Interviewer: The target is a histidine kinase from Sphingomonas, possibly a single domain of it: MFVQPLPGSGLCARDPLIPLPAAWECDLDTNAIRWSPGVYDLFGIPRGAPVTRDDIVAMYTPESRGLLEAVRSRAIAEGGSFTIDVQIQRRDGAVRRMRLTADVQFEQGRPVRLYGTKLDVTDE

The starting minibinder is: NDEDIKVIEGANLEELKEILKRMETVLKKLKKASGDKKRIKRRISYLIKLIKYVRKTLKKIAKSDPSEDVRFFGYQIKYVYRAAKKARAAL

Predicted complex (target, then binder):
Amino acid sequence: MFVQPLPGSGLCARDPLIPLPAAWECDLDTNAIRWSPGVYDLFGIPRGAPVTRDDIVAMYTPESRGLLEAVRSRAIAEGGSFTIDVQIQRRDGAVRRMRLTADVQFEQGRPVRLYGTKLDVTDE
Amino acid sequence: NDEDIKVIEGANLEELKEILKRMETVLKKLKKASGDKKRIKRRISYLIKLIKYVRKTLKKIAKSDPSEDVRFFGYQIKYVYRAAKKARAAL
Repeated sequence: MFVQPLPGSGLCARDPLIPLPAAWECDLDTNAIRWSPGVYDLFGIPRGAPVTRDDIVAMYTPESRGLLEAVRSRAIAEGGSFTIDVQIQRRDGAVRRMRLTADVQFEQGRPVRLYGTKLDVTDE
Repeated sequence: NDEDIKVIEGANLEELKEILKRMETVLKKLKKASGDKKRIKRRISYLIKLIKYVRKTLKKIAKSDPSEDVRFFGYQIKYVYRAAKKARAAL
């Protein structure tokens, strides 16, 4: 399944004067992932280029993959938010530290959307 | 606390205006704060830049900028506001 880019170019495509986290969301019924342009930039992928969920998972280090799966599963099952720092390796070999923050949206007691932001924190 | 903004998820324009008001309130409180003067000055400077950016962005949305996803902007601003609120509380 391919990641879906946020349509158009606008607010989320701008490079602000201050660093801002890049927004994303995942539909929990279809598993469709939507990325703002800044998430593509963080992963070193041209904006809107074809990229699958498996491609993204492979870019996380094994430790970061495991941590993310644990907190994501807990947030979906029990509700709540999480913030974790994880590592990815871009296809060009560059290692980036990423602060991933997420919340779960519920409708009628059922989790329907995971959403949040990703921020490059490599140089912190 | 963070629960008072759960209802303001993925925004319409009015919800984003409310977040801007809350950011301006945090700025006013920071300007009155006692403590580490260098840390307070850095946080004030960052928050001023952020408020300017949010205000400019809201004007674009109000002019019917069709290329913007207001929901995704709302996600972005929600987490920046949470960080600003926590930074003030740490003083």

Designer: Every binding outcome here is computed from a predicted structure, and neither is measured.

Interviewer: The first trial puts phenylalanine in place of the binder's Gln76. What happens?

Designer: Predicted affinity decreases. Gln76, on helix 4, hydrogen-bonds to the backbone of target Pro21. Phenylalanine instead rests against target Pro7 and Leu20, and the binder shifts, perhaps to accommodate the ring. The starting design remains the template, the best so far, on which each trial builds.

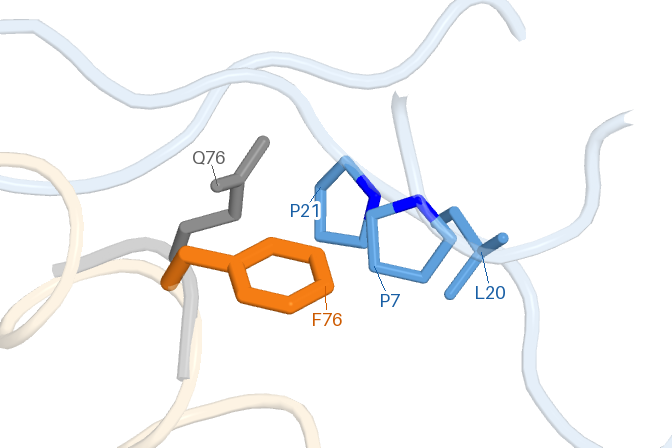
Phenylalanine (orange) in place of binder Gln76 (gray), with target Pro7, Leu20 and Pro21 in blue. In every panel, a dashed line is a polar contact in that particular model; the text counts only contacts that most of the models share.

Interviewer: What about glutamine in place of Lys56 and leucine in place of Tyr79 in the binder?

Designer: Predicted affinity is about the same, so neither is kept. Position 56, on helix 3, has no lasting target contact either way. On helix 4, Tyr79 only grazes target Thr101 and Thr117, while leucine sits against target Thr101 and Gly116. Losses may offset that, as binder Glu9 leaves target Tyr115 and binder Lys78 loses its salt bridge to target Asp103.

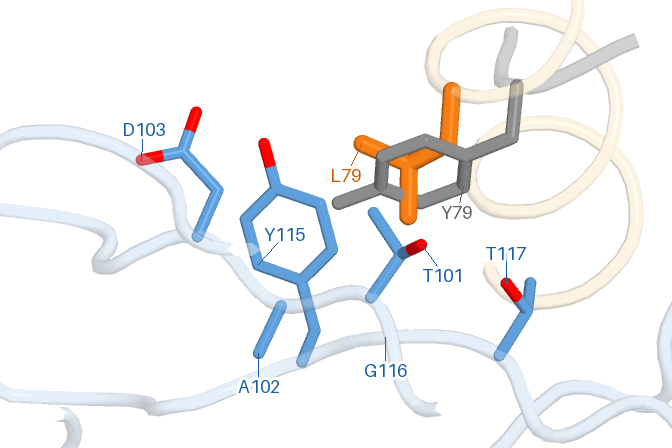
Leucine in place of binder Tyr79, with target Thr101, Gly116 and Thr117.

Interviewer: And asparagine in place of binder Tyr75?

Designer: That is predicted to destabilize the complex. This helix 4 tyrosine lies across target Ala23, Trp24, Glu25 and Tyr115 and hydrogen-bonds to Glu25. The variant cannot be placed reliably, but asparagine is probably too short to cover those strands.

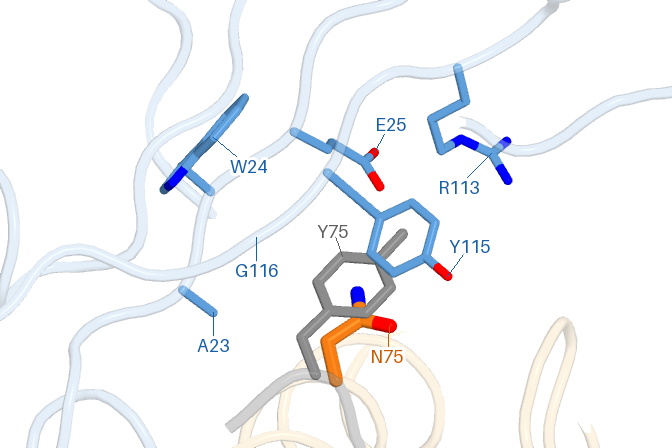
Asparagine in place of binder Tyr75, with target Ala23, Trp24, Glu25 and Tyr115.

Interviewer: How does tyrosine fare in place of binder Arg82?

Designer: It decreases predicted affinity. Arg82, on helix 4, forms a salt bridge with target Asp103, whereas tyrosine finds no consistent partner. The aspartate seems to favor a positive neighbor.

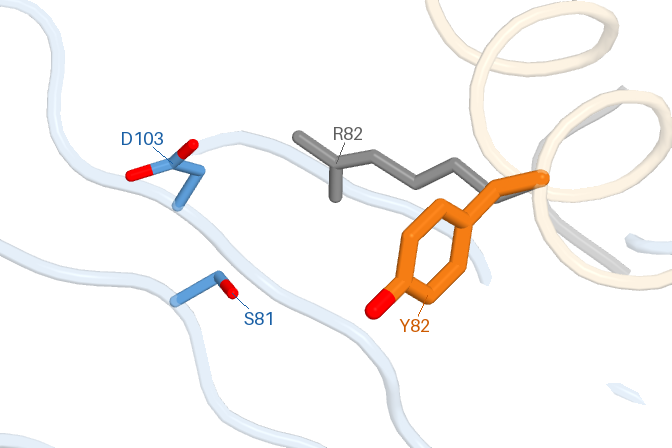
Tyrosine in place of binder Arg82, with target Ser81 and Asp103.

Interviewer: What does serine do in place of binder Val80?

Designer: Predicted affinity decreases sharply. Valine, on helix 4, meets the nonpolar ring of target Pro21, a contact that a small polar side chain would probably make poorly. The variant's position on the target is uncertain.

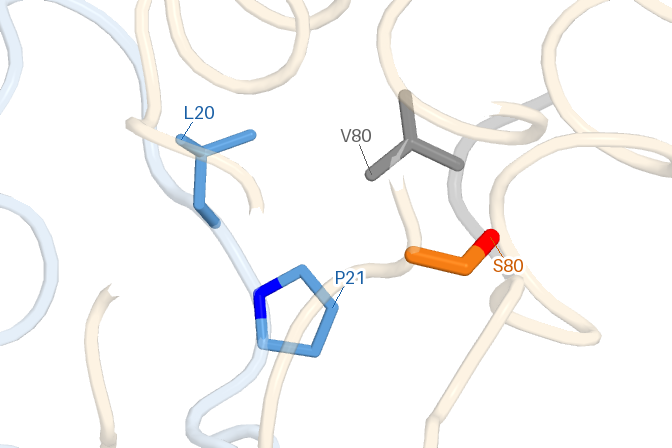
Serine in place of binder Val80, with target Leu20 and Pro21.

Interviewer: Next is methionine in place of binder Arg71.

Designer: This replacement is predicted to destabilize the complex greatly. Arg71, on helix 4, pairs with target Glu25, although the target's positive Arg34 and Arg113 are close. Methionine yields no dependable binding arrangement, suggesting that the salt bridge outweighs the repulsion.

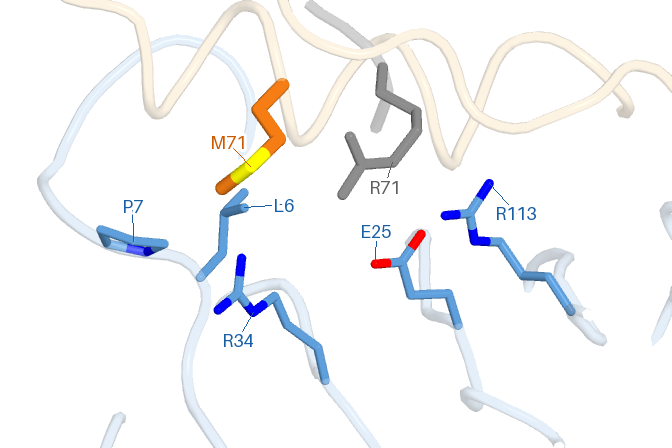
Methionine in place of binder Arg71, with target Glu25, Arg34 and Arg113.

Interviewer: And asparagine in place of binder Phe73?

Designer: There is a large decrease in predicted affinity. Phe73, on helix 4, leans on Leu11 in a target loop. The variant's contacts are unresolved, but a polar amide is presumably a poor substitute in this hydrophobic spot.

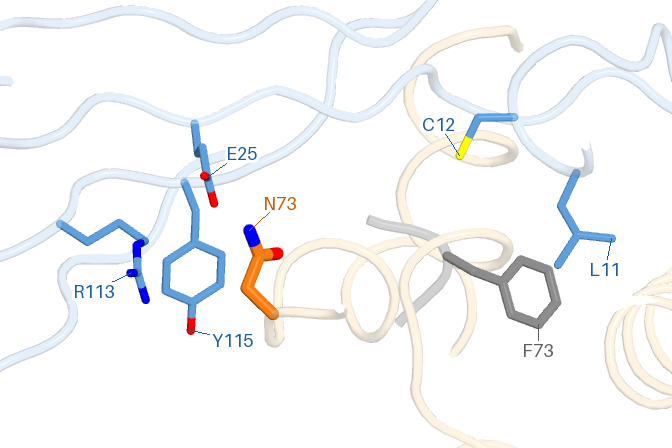
Asparagine in place of binder Phe73, with target Leu11 and Cys12.

Interviewer: What about phenylalanine in place of binder Tyr75?

Designer: Predicted affinity decreases steeply, and no trustworthy pose emerges. Phenylalanine keeps the ring but lacks the hydroxyl that bonds to target Glu25. Together with the asparagine result, this suggests a need for a hydrogen-bonding group at tyrosine's reach. The contacts don't explain why phenylalanine costs more.

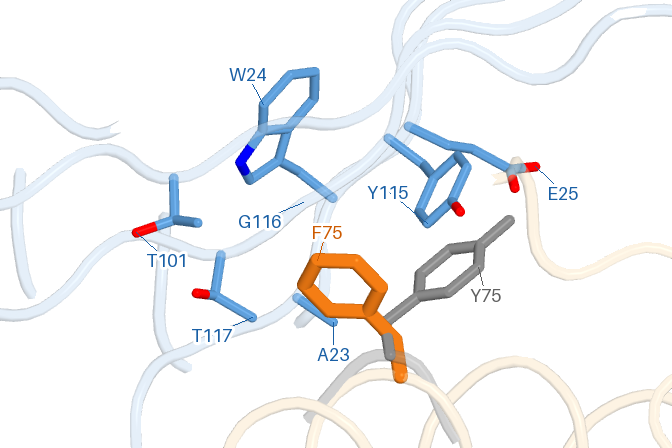
Phenylalanine in place of binder Tyr75, with target Trp24, Glu25 and Tyr115.

Interviewer: What follows from glutamate in place of binder Ser67?

Designer: It is predicted to destabilize the complex. Neither residue at this loop position holds a contact with the target, so the contacts offer no explanation.

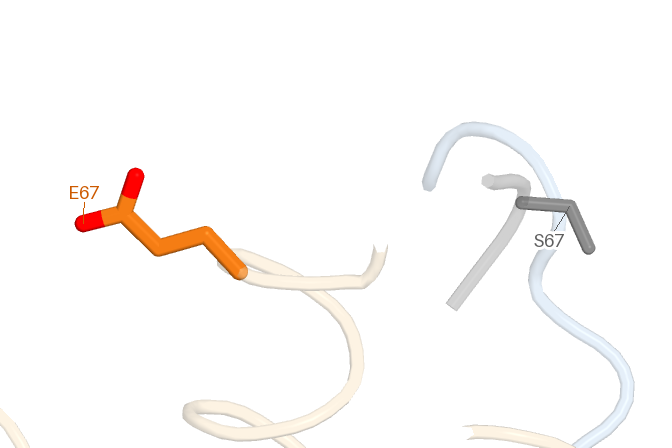
Glutamate in place of binder Ser67, with no target residue near enough to show.

Interviewer: And serine in place of binder Tyr79?

Designer: Predicted affinity increases greatly. Where tyrosine only brushed the surface, serine nestles against target Thr117 and hydrogen-bonds to it. Binder Tyr46 gains a hydrogen bond to the backbone of target Pro19, while binder Glu9 loses its packing against target Tyr115. A small side chain may let helix 4 seat better on the strands. This variant becomes the template.

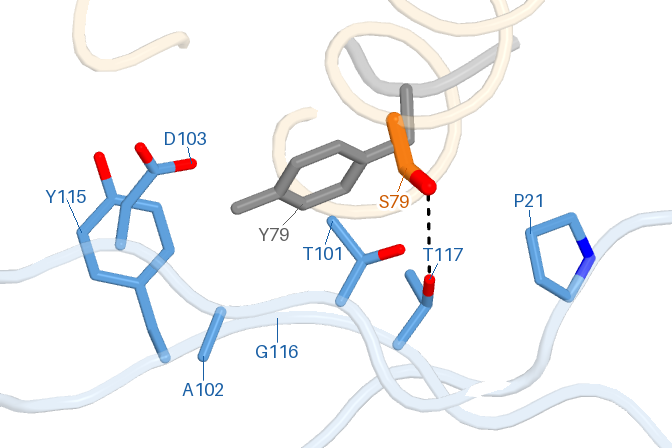
Serine in place of binder Tyr79, with target Thr101 and Thr117.

Interviewer: Now the binder gets isoleucine in place of Leu50 and glutamate in place of Arg71.

Designer: The pair is predicted to destabilize the complex severely. Leu50, on helix 3, touches target Ile18, and Arg71 bridges to target Glu25. The variant has no reliable placement. Glutamate would face a like charge, a plausible cause, though isoleucine's share is unknown.

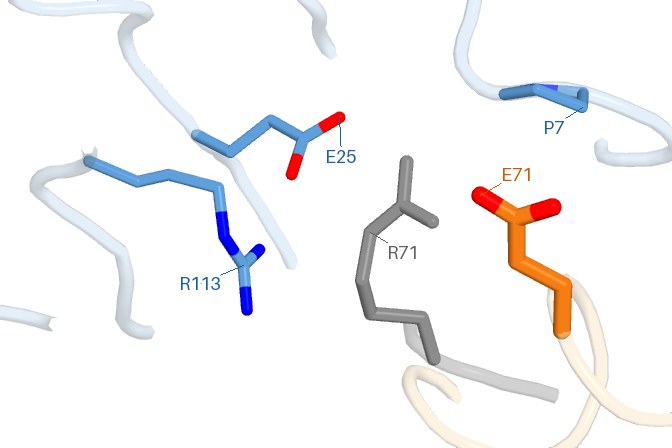
Glutamate in place of binder Arg71, with target Glu25 and Arg113.

Interviewer: What about isoleucine in place of both Phe73 and Gln76 in the binder?

Designer: Predicted affinity hardly moves, and the template stays. Ile73 keeps the contact with target Leu11, and Ile76 joins it there, giving up target Leu20 and the bond to Pro21. Among other changes, binder Ser79 loses its hydrogen bond, while binder Tyr46 and Leu50 gain packing against target Pro19 and Pro21, respectively. Nonpolar contacts may compensate for the lost bonds.

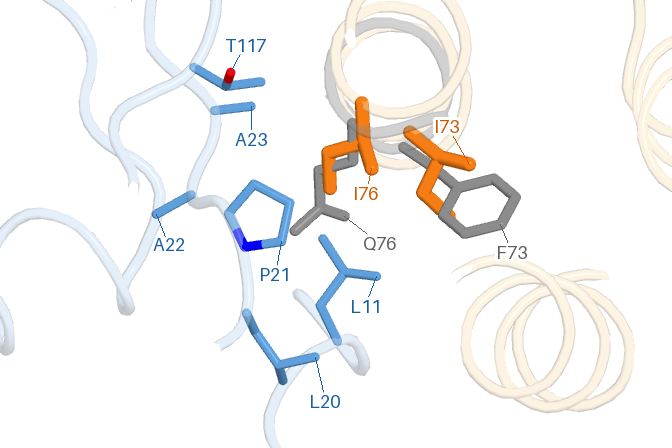
Isoleucine in place of binder Phe73 and Gln76, with target Leu11, Leu20 and Pro21.

Interviewer: And alanine in place of binder Leu50, with asparagine in place of binder Asp69?

Designer: Predicted affinity decreases a great deal, and the pose becomes uncertain. In the template, Leu50 meets target Ile18, while Asp69, on helix 4, touches target Gly8 and Leu11 and bonds to the backbone of target Ser9. The shorter side chain, the lost charge or both could be responsible.

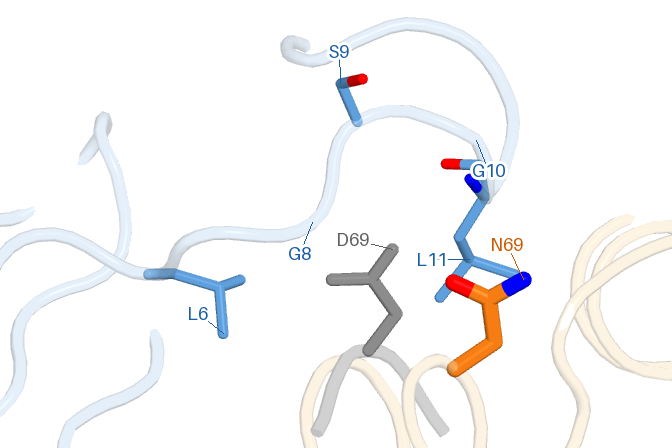
Asparagine in place of binder Asp69, with target Gly8, Ser9 and Leu11.

Interviewer: How does the binder fare with lysine in place of Ile61 and tyrosine in place of Gln76?

Designer: Together they are predicted to destabilize the complex strongly. Ile61, on helix 3, touches target Leu11, which lysine does not. Tyr76 lies against target Leu20 and Pro21 without glutamine's backbone bond, and the binder adopts a different pose. A ring may again fit poorly at 76, but this trial cannot separate the two effects.

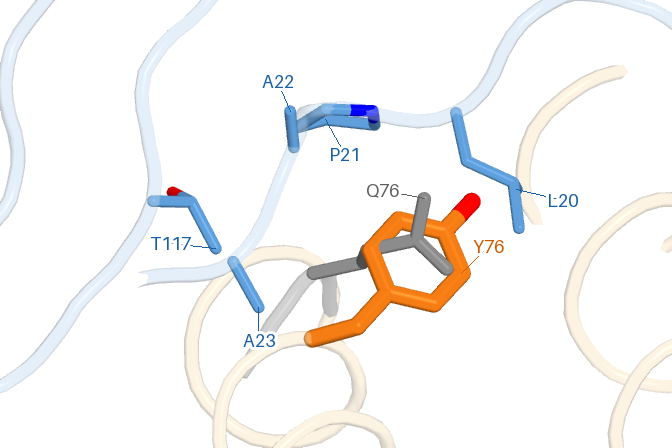
Tyrosine in place of binder Gln76, with target Leu20 and Pro21.

Interviewer: What does isoleucine do in place of binder Met23?

Designer: Predicted affinity decreases. Neither side chain, on helix 2, steadily touches the target. Contacts rearrange elsewhere, with binder Val80 leaving target Pro21 and binder Leu50 reaching it, for example. The effect may be indirect, through the packing of the binder's helices.

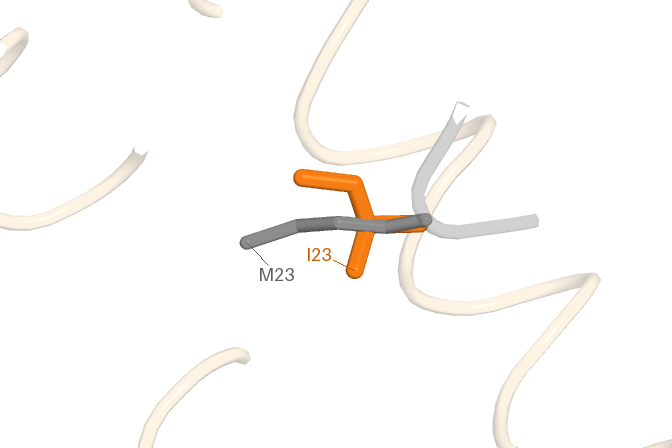
Isoleucine in place of binder Met23, with no target residue near enough to show.

Interviewer: Next are tryptophan in place of Thr57 and histidine in place of Ser79 in the binder.

Designer: They are predicted to destabilize the complex. On helix 3, tryptophan rests on target Leu11, which threonine only skimmed. Histidine trades serine's contacts with target Thr117 for one with target Pro21, and binder Val80 loses that proline. Renewed bulk at 79 is a plausible cause, though tryptophan may contribute.

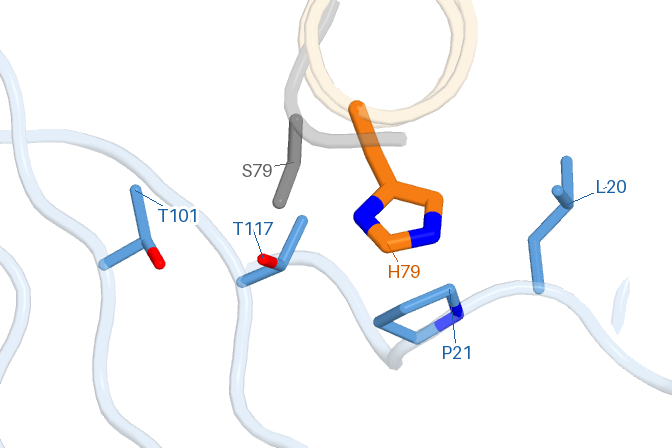
Histidine in place of binder Ser79, with target Pro21 and Thr117.

Interviewer: And leucine in place of binder Ile51, with glutamate in place of binder Asp69?

Designer: This pair is predicted to stabilize the complex, and both enter the template. Position 51, on helix 3, has no persistent target contact before or after, and Glu69 gives up aspartate's contacts with target Gly8, Ser9 and Leu11. The binder shifts, bringing its Asp4 against target Leu6 and Pro7 and its own Leu20 against the target's Leu20. Binder Tyr46, Tyr53 and Phe72 lose contacts with the target's loops. The gain may come from this repositioning, and neither replacement can be credited alone.

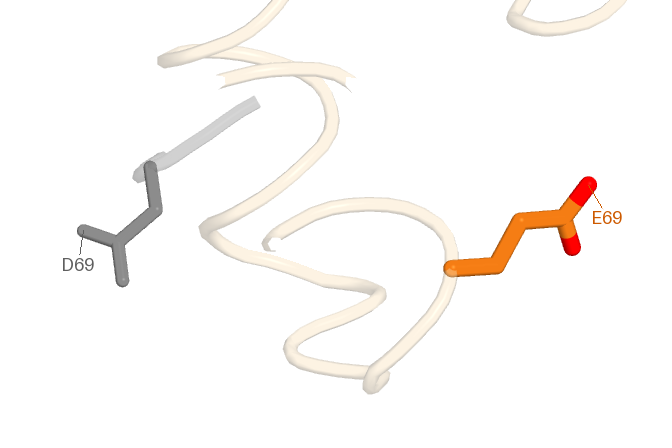
Glutamate in place of binder Asp69, with no target residue near enough to show.

Interviewer: What about valine in place of Thr25 and isoleucine in place of Val26 in the binder?

Designer: Predicted affinity is essentially unchanged, so neither is kept. Both sit on helix 2. Val25 retains target Leu11 and exchanges threonine's hydrogen bond to the backbone of target Ile18 for packing against target Leu17 and Ile18, possibly an even trade. Ile26 touches target Ser9 and Leu11, just as valine does.

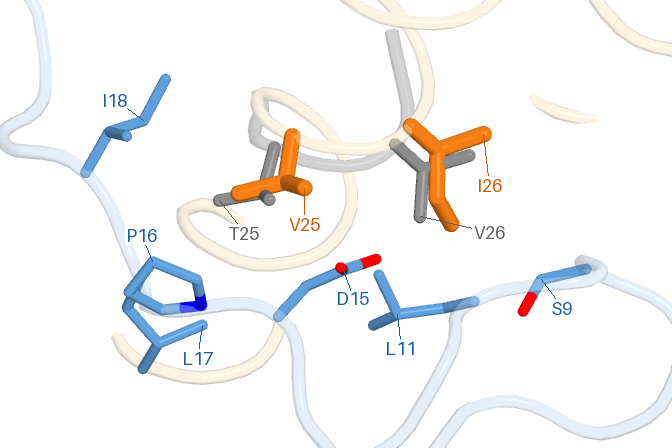
Valine in place of binder Thr25 and isoleucine in place of binder Val26, with target Ser9, Leu11, Leu17 and Ile18.

Interviewer: Which design is best overall?

Designer: The one with leucine in place of Ile51, glutamate in place of Asp69 and serine in place of Tyr79. Its predicted affinity is far above the starting design's, and its interface is modelled with confidence: NDEDIKVIEGANLEELKEILKRMETVLKKLKKASGDKKRIKRRISYLIKLLKYVRKTLKKIAKSDPSEEVRFFGYQIKSVYRAAKKARAAL

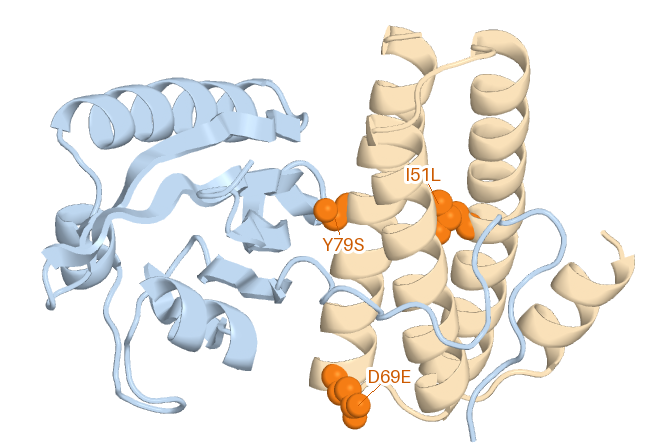
The whole final complex, with the target pale blue, the binder pale orange and the binder's Leu51, Glu69 and Ser79 side chains as orange spheres.

Interviewer: What does this target want from a binder?

Designer: The predictions favor helix 4 lying along the target's strands, with positive side chains facing its acidic residues: binder Arg71 at target Glu25, and binder Lys78 and Arg82 at target Asp103. They favor tyrosine, hydroxyl included, at binder position 75 and a small residue, serine, at 79 beside target Thr117. Binder Phe72 also covers the strands, though no trial varies it.

The target's largely nonpolar loop, from Leu6 to Pro21, is met in the best design mainly by helix 2, with binder Thr25 and Gln76 bonding to its backbone. Hydrophobic side chains are favored at binder positions 73 and 80, although their contacts with that loop belong to earlier poses.

In the binder, the predictions argue against removing the positive charge at 71 or 82, placing small polar residues at 73 or 80, and putting aromatic rings at 76 or 79. Positions without a target contact also need care, since replacements there can still decrease predicted affinity.